# Substitutions in a nanobody directed at a bacterial DUF4143 protein

A glutamate on one of the target's strands placed a negative charge in the midst of the site, between a glutamine and a leucine on nearby strands. The target was a bacterial DUF4143 domain-containing protein, or possibly a single domain of it, and the binder was a nanobody of 114 residues. All structures and outcomes described here were computed, so every statement about binding is a prediction and not a measurement.

Target sequence: MVHTLLRLDDLDDLLGHPVCGASWEGFVIETLLRAAPERSQPSFYRTATGAEVDLVLELPGNRLWAIEIKRGLAPKVEPGLRTALADLNPDRAFLVYAGQERYPKGDGIEAIGVGELAQELTALDD

Starting nanobody sequence: DVQLQESGGGLVQAGGSLRLSCAASGSMLDFRIKGWWRQAPGKEREFVARITSLGNIKLADSVKGRFTISIDSAENTLALQMNRLKPEDTAVYYCFAMDRRKYWGQGTQVTVSS

Residues are numbered sequentially along each chain, not by an antibody scheme. In the starting model, the binder's CDR2 loop met that glutamate, Glu58, together with target Gln41, Asn62 and Arg63, and reached across to the target's Leu88 to Pro90. CDR1 lay against target Ser43, Phe44 and Leu88, CDR3 against target Tyr45, Ala48 and Asp87, and framework Phe47 against target Asn89. Each variant carried one substitution and was compared with its parent, the best design up to that point.

## Threonine 52 to arginine

Changing threonine 52 to arginine likely disfavored complex formation to a large degree. In the parent, this CDR2 threonine rested against target Glu58 and hydrogen-bonded to it. Arginine might seem a natural partner for glutamate, but the variant could not be placed reliably on the target, perhaps because the long side chain did not fit where a short hydroxyl had served.

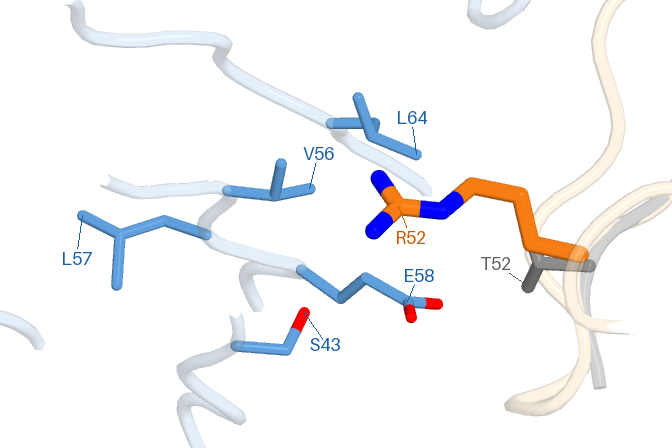
Threonine 52 to arginine, overlaid on the parent's pose, with the old side chain in gray, the new one in orange and target residues, including Val56, Glu58 and Leu64, in blue. Each close-up shows one of several predicted models, with close polar atoms joined by dashes; the text counts only contacts that most of the models share.

## Lysine 102 to proline

When the lysine 102 to proline variant was set against the parent, its predicted binding was far inferior. The CDR3 lysine had leaned on target Asp87, a helix residue, and formed a salt bridge with it. Proline removes the charge and constrains the backbone, and either change could explain why no dependable complex emerged.

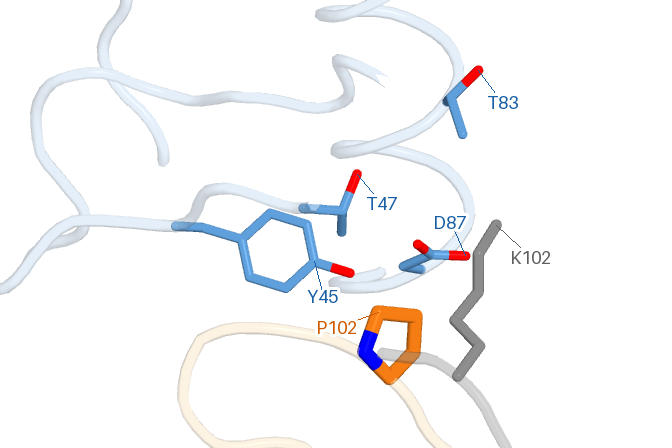
Lysine 102 to proline, with target Tyr45, Thr47, Thr83 and Asp87.

## Lysine 102 to glutamine

The lysine 102 to glutamine variant performed much worse than the parent in the prediction, and its position on the target was uncertain. Glutamine is polar and flexible and lacks proline's backbone constraint, but it is neutral. This pointed to the charge pairing with target Asp87 as the important feature.

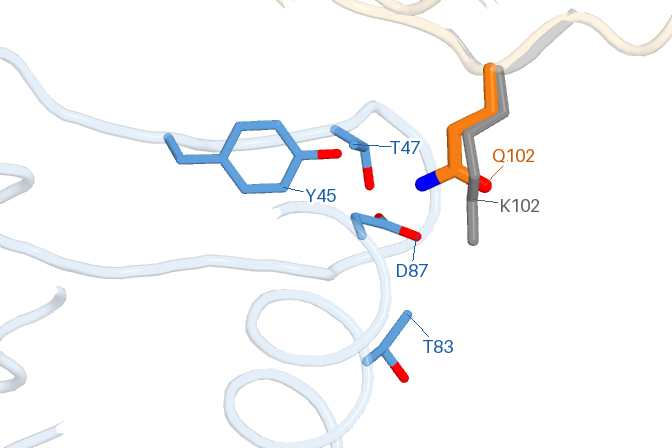
Lysine 102 to glutamine, overlaid on the parent's pose, with target Tyr45, Thr47, Thr83 and Asp87.

## Asparagine 56 to isoleucine

With asparagine 56 changed to isoleucine, affinity was expected to fall sharply. The CDR2 asparagine had touched target Asn62 and hydrogen-bonded to the backbone of target Arg63. Isoleucine's side chain cannot make such a bond, which may be why the model found no convincing arrangement.

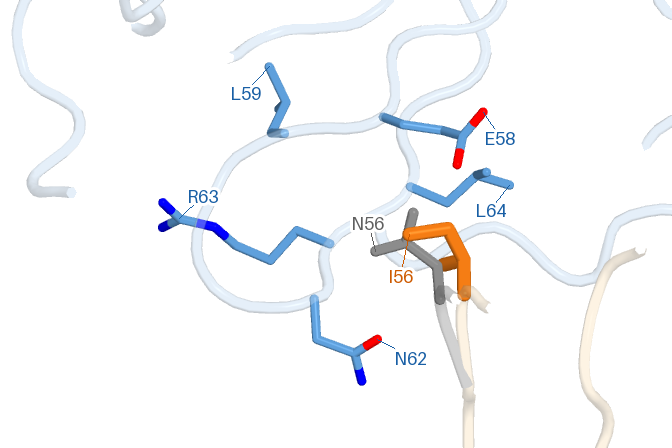
Asparagine 56 to isoleucine, with target Glu58, Asn62, Arg63 and Leu64.

## Arginine 50 to serine

According to the model, binding moved steeply downward after arginine 50 was changed to serine. This CDR2 arginine had hydrogen-bonded to the backbone of target Leu88 and Asn89, where a helix gives way to a loop. Helix ends typically expose carbonyls that suit a positively charged donor, and serine was probably too short to reach them. No trustworthy complex was obtained.

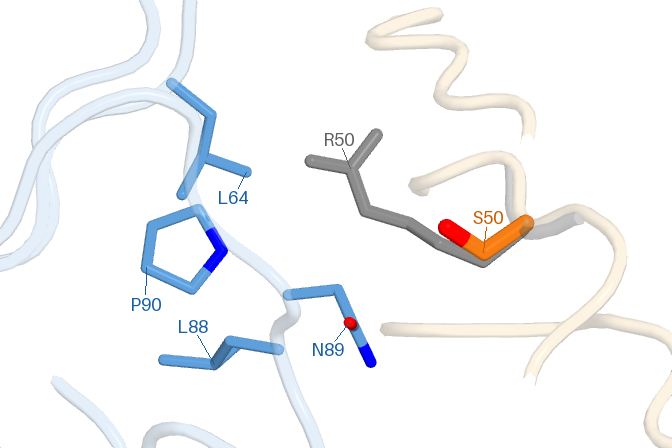
Arginine 50 to serine, overlaid on the parent's pose, with target Leu64, Leu88, Asn89 and Pro90.

## Leucine 54 to aspartate

Leucine 54 to aspartate was tried, and predicted binding dropped heavily. The CDR2 leucine had lain across target Gln41 and Glu58. Aspartate offered less surface and would have brought a negative charge close to that glutamate, a plausible reason why the binder no longer settled on the site.

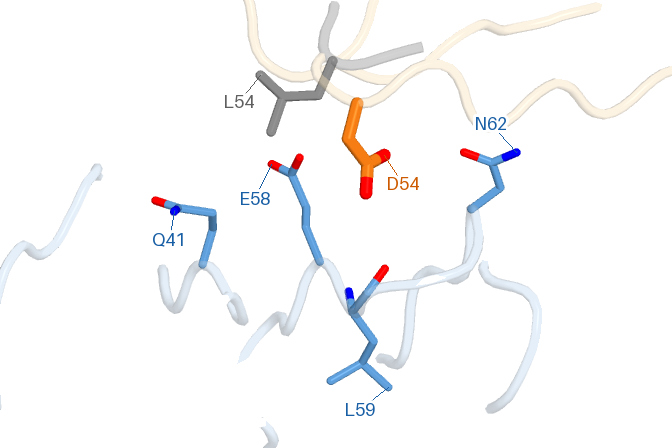
Leucine 54 to aspartate, with target Gln41, Glu58, Leu59 and Asn62.

## Leucine 54 to tyrosine

Changing leucine 54 to tyrosine likely favored complex formation. The tyrosine touched the same target residues as the leucine, Gln41 and Glu58, so it had found no new partner. Its broad, uncharged ring may simply have covered those side chains more fully. This variant became the parent.

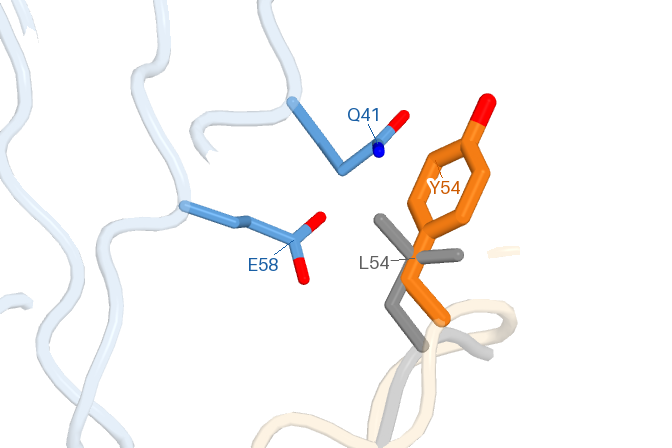
Leucine 54 to tyrosine, with target Gln41 and Glu58.

## Isoleucine 57 to leucine

Set against the new parent, the isoleucine 57 to leucine variant was essentially indistinguishable in predicted binding. Both residues hydrogen-bonded to target Asn62 through their own backbone, an interaction that an exchange of similar side chains would be expected to preserve. Ile57 was retained in CDR2.

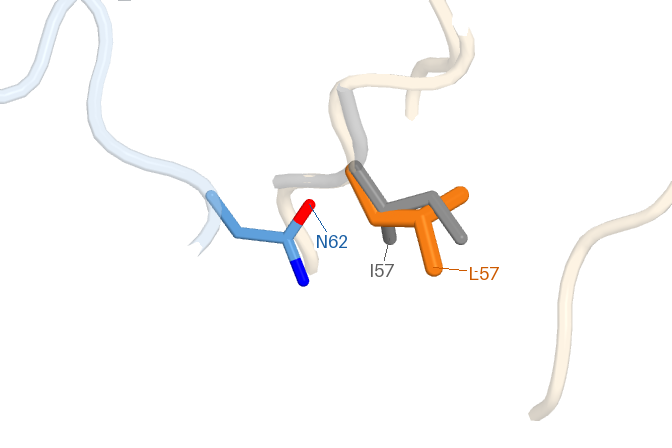
Isoleucine 57 to leucine, with target Asn62.

## Asparagine 56 to serine

In the model, the asparagine 56 to serine variant performed far worse than the parent. The asparagine now touched target Glu58 as well as Asn62, and still bonded to the backbone of target Arg63. Serine can form hydrogen bonds but is shorter, and it gave no reliable complex, suggesting that polarity without the appropriate reach was insufficient.

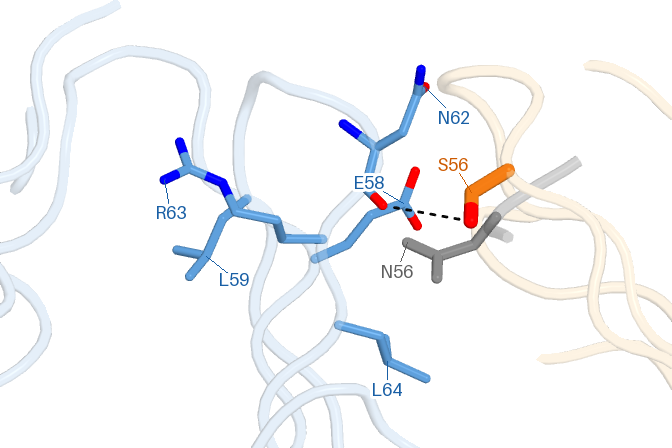
Asparagine 56 to serine, with target Glu58, Asn62, Arg63 and Leu64.

## Lysine 58 to tyrosine

On changing the binder's lysine 58 to tyrosine, affinity was predicted to decrease greatly. In this parent, the CDR2 lysine formed a salt bridge with target Asp91 and a hydrogen bond to the backbone of target Pro90. A neutral ring presumably suited this acidic loop poorly, and the variant's placement was left unresolved.

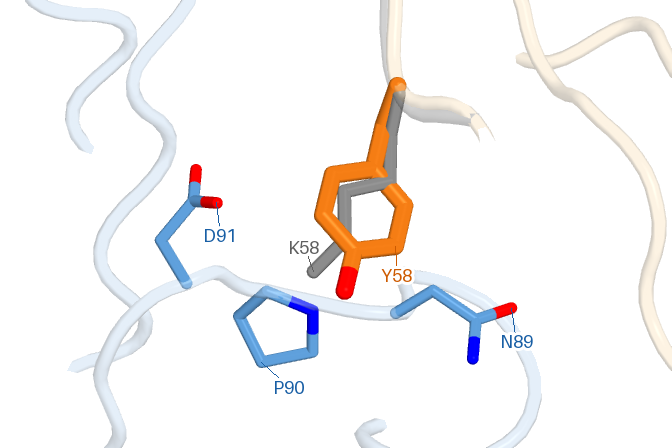
Binder lysine 58 to tyrosine, overlaid on the parent's pose, with target Asn89, Pro90 and Asp91.

## Lysine 102 to tyrosine

Modelled binding moved far below that of the parent after lysine 102 was changed to tyrosine, and no credible arrangement was found. Tyrosine could supply surface and a hydroxyl to target Asp87, but not a salt bridge. Its resemblance in outcome to proline and glutamine strengthened the case for a positive charge here.

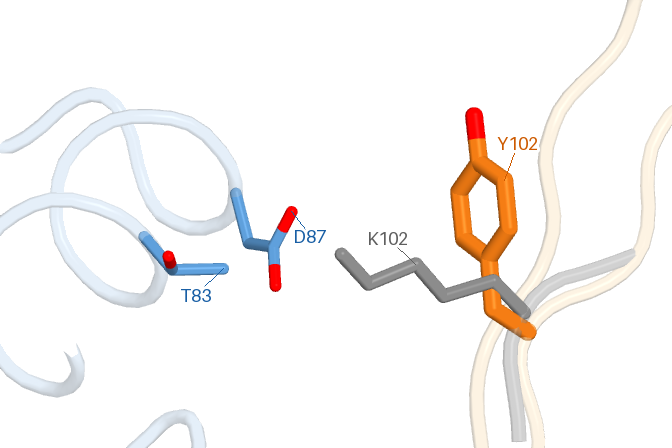
Lysine 102 to tyrosine, overlaid on the parent's pose, with target Thr83 and Asp87.

## Methionine 98 to valine

Methionine 98 to valine was tried, and predicted binding rose greatly. The CDR3 methionine had touched target Tyr45 and Asp87, whereas valine touched only Tyr45. The gains appeared in CDR1: binder Arg32 and Ile33 both came against target Tyr45, and Arg32 formed a salt bridge with target Glu58. Hydrogen bonds from binder Arg32 to the target's Phe44 backbone, and from binder Lys58 to its Pro90 backbone, were lost. The compact valine may have let CDR1 settle more closely around the target's tyrosine. This variant, carrying Tyr54 and Val98, became the parent.

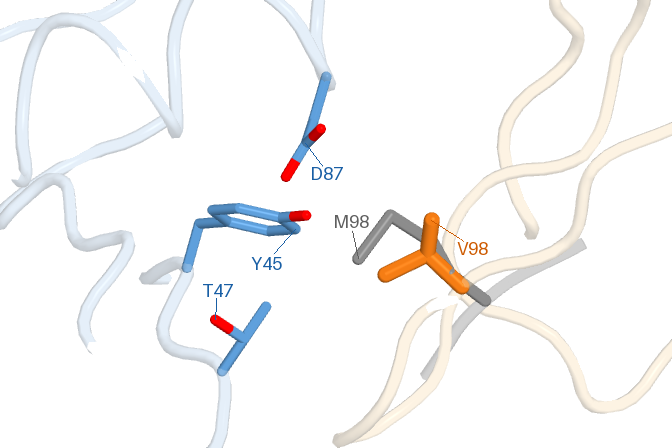
Methionine 98 to valine, with target Tyr45, Thr47 and Asp87.

## Asparagine 56 to valine

Changing asparagine 56 to valine likely disfavored complex formation strongly. The parent's asparagine lay against target Asn62 and Leu64 and bonded to the Arg63 backbone. Valine touched target Glu58, Asn62 and Arg63 but made no hydrogen bond. Elsewhere, binder Arg32 and Lys58 regained their bonds to the target's backbone, while Arg32 and Ile33 left target Tyr45. The asparagine therefore seemed to help position the whole binder.

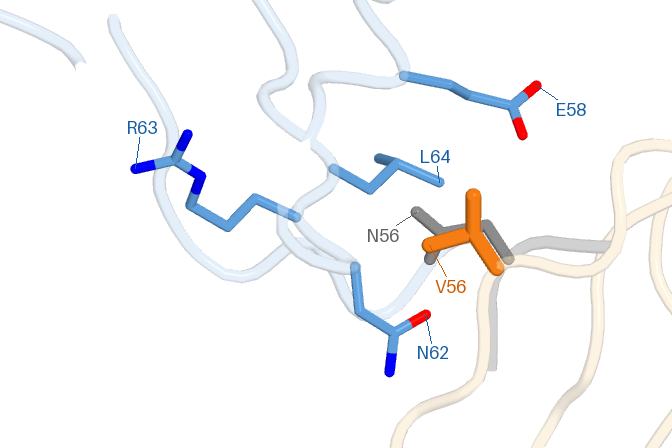
Asparagine 56 to valine, with target Glu58, Asn62, Arg63 and Leu64.

## Threonine 52 to arginine, revisited

The threonine 52 to arginine variant, made this time with Tyr54 and Val98 present, was far inferior to its parent in predicted binding. The threonine had kept its close contact and hydrogen bond with target Glu58, and its replacement again left the complex ill-defined. The result was consistent with a position too confined for arginine.

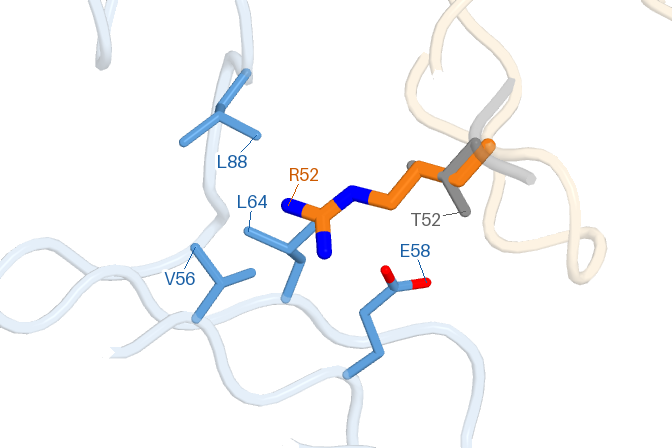
Threonine 52 to arginine, overlaid on the parent's pose, with target Val56, Glu58, Leu64 and Leu88.

## Isoleucine 33 to tyrosine

The isoleucine 33 to tyrosine variant was computed to perform worse than the parent. The CDR1 isoleucine had nestled against target Tyr45, Asp87 and Leu88, and tyrosine kept only Tyr45 and Leu88. The adjacent binder Arg32 lost both its contact with Tyr45 and its salt bridge to target Glu58, while binder Arg50 exchanged packing against target Leu88 for Leu64. The larger ring probably displaced its neighbors.

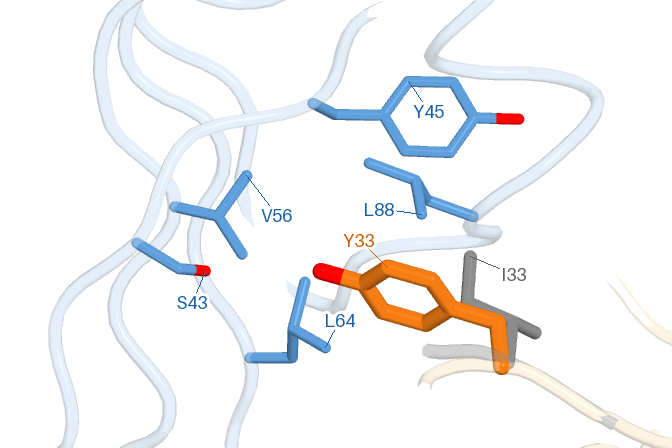
Isoleucine 33 to tyrosine, with the parent overlaid on the variant's pose and target Ser43, Tyr45, Val56, Leu64 and Leu88 drawn.

## Valine 98 to proline

With valine 98 changed to proline, affinity was expected to decrease. Proline kept the contact with target Tyr45 and, like methionine, also touched target Asp87. Binder Ile33 lost both of those partners, and binder Arg50 no longer rested on target Leu88. Added hydrogen bonds from binder Asn56 to target Glu58, and from binder Lys58 to the target's Pro90 backbone, apparently did not compensate. Small size alone thus seemed insufficient, and valine's shape or backbone preferences may also have mattered.

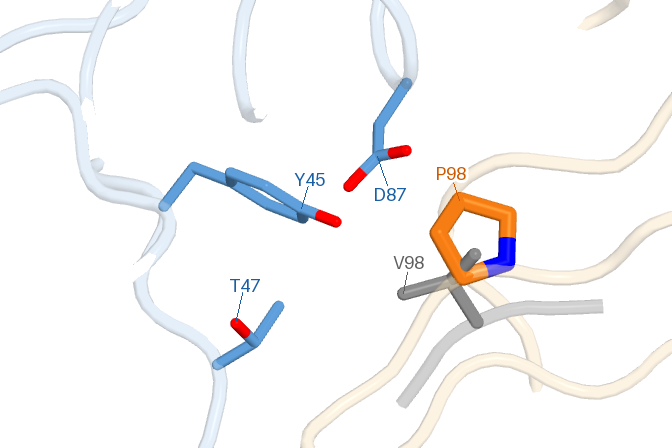
Valine 98 to proline, with target Tyr45, Thr47 and Asp87.

## Asparagine 56 to tyrosine

After asparagine 56 was changed to tyrosine, modelled binding moved sharply downward, and the binder could not be located with any certainty. Tyrosine carries its hydroxyl at the far end of a rigid ring. It was probably unable both to fit beside target Asn62 and Leu64 and to bond to the Arg63 backbone.

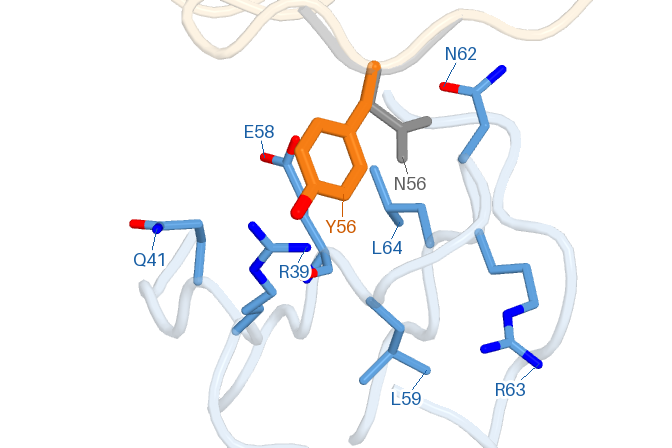
Asparagine 56 to tyrosine, overlaid on the parent's pose, with target residues including Glu58, Asn62, Arg63 and Leu64.

## Asparagine 56 to arginine

Asparagine 56 to arginine was tried, and predicted binding fell steeply, with no well-defined complex. Arginine is rich in hydrogen-bond donors, and target Glu58 lay nearby, but the side chain likely overshot the backbone of target Arg63. Taken together, the variants at this position suggested a need for a polar group at asparagine's particular length.

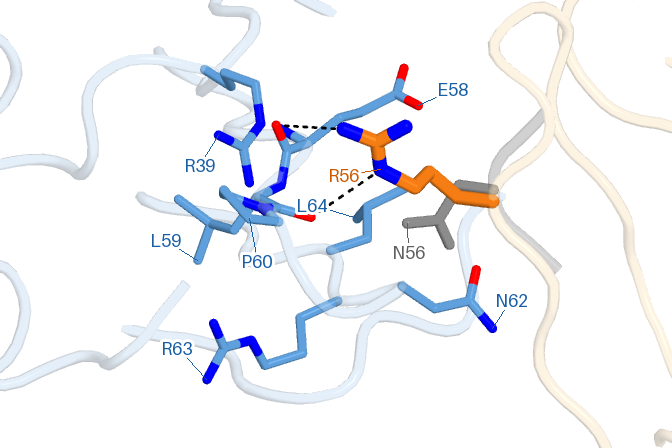
Asparagine 56 to arginine, with target residues including Arg39, Glu58, Asn62, Arg63 and Leu64.

## Arginine 100 to isoleucine

Changing arginine 100 to isoleucine likely left complex formation about unchanged. This CDR3 position held target Ala48 through a hydrogen bond between the two backbones, which survived the substitution. Isoleucine added contact with target Thr47 and Ala48 without evident benefit, and Arg100 was retained.

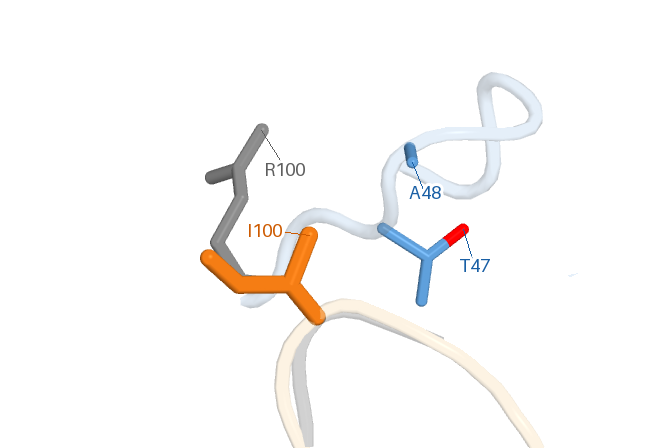
Arginine 100 to isoleucine, with target Thr47 and Ala48.

## The resulting design

The best design carried two substitutions, leucine 54 to tyrosine and methionine 98 to valine. Its predicted binding was far better than that of the starting nanobody, although confidence in the modelled interface was only moderate.

Final nanobody sequence: DVQLQESGGGLVQAGGSLRLSCAASGSMLDFRIKGWWRQAPGKEREFVARITSYGNIKLADSVKGRFTISIDSAENTLALQMNRLKPEDTAVYYCFAVDRRKYWGQGTQVTVSS

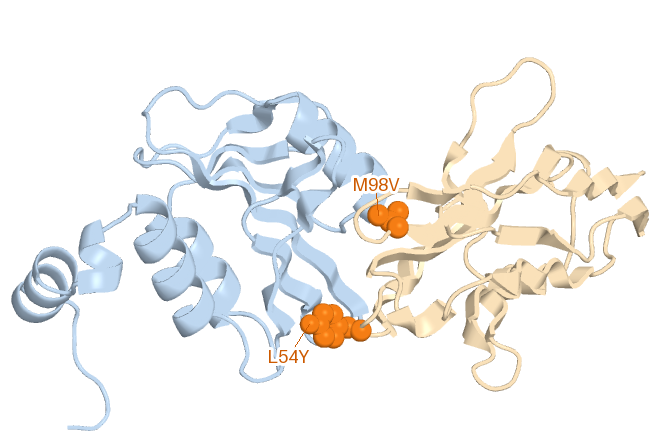
The whole final complex, with the target in pale blue, the binder in pale orange and the side chains that differ from the start as orange spheres.

## What the target asked of a binder

The predictions favored positive charge at binder positions 102 and 58, where lysines paired with target Asp87 and Asp91, and at position 50, where arginine reached the backbone of target Leu88 and Asn89. They favored short polar side chains within CDR2: threonine at 52 for target Glu58, and asparagine at 56 for the backbone of target Arg63. Position 54 did best with a broad, neutral ring over target Gln41 and Glu58. Around target Tyr45, the preference was for branched aliphatic residues, valine at 98 and isoleucine at 33, in an arrangement that also let binder Arg32 pair with target Glu58. Positions 57 and 100 bonded through their backbones, and each tolerated the substitution tested.

The predictions argued against neutral replacements at binder positions 50, 58 and 102, an acid at 54, tyrosine at 33, proline at 98 and every alternative tried at 56. They also argued against arginine at 52 or 56, where a charge complementary to target Glu58 apparently counted for less than a side chain that fitted.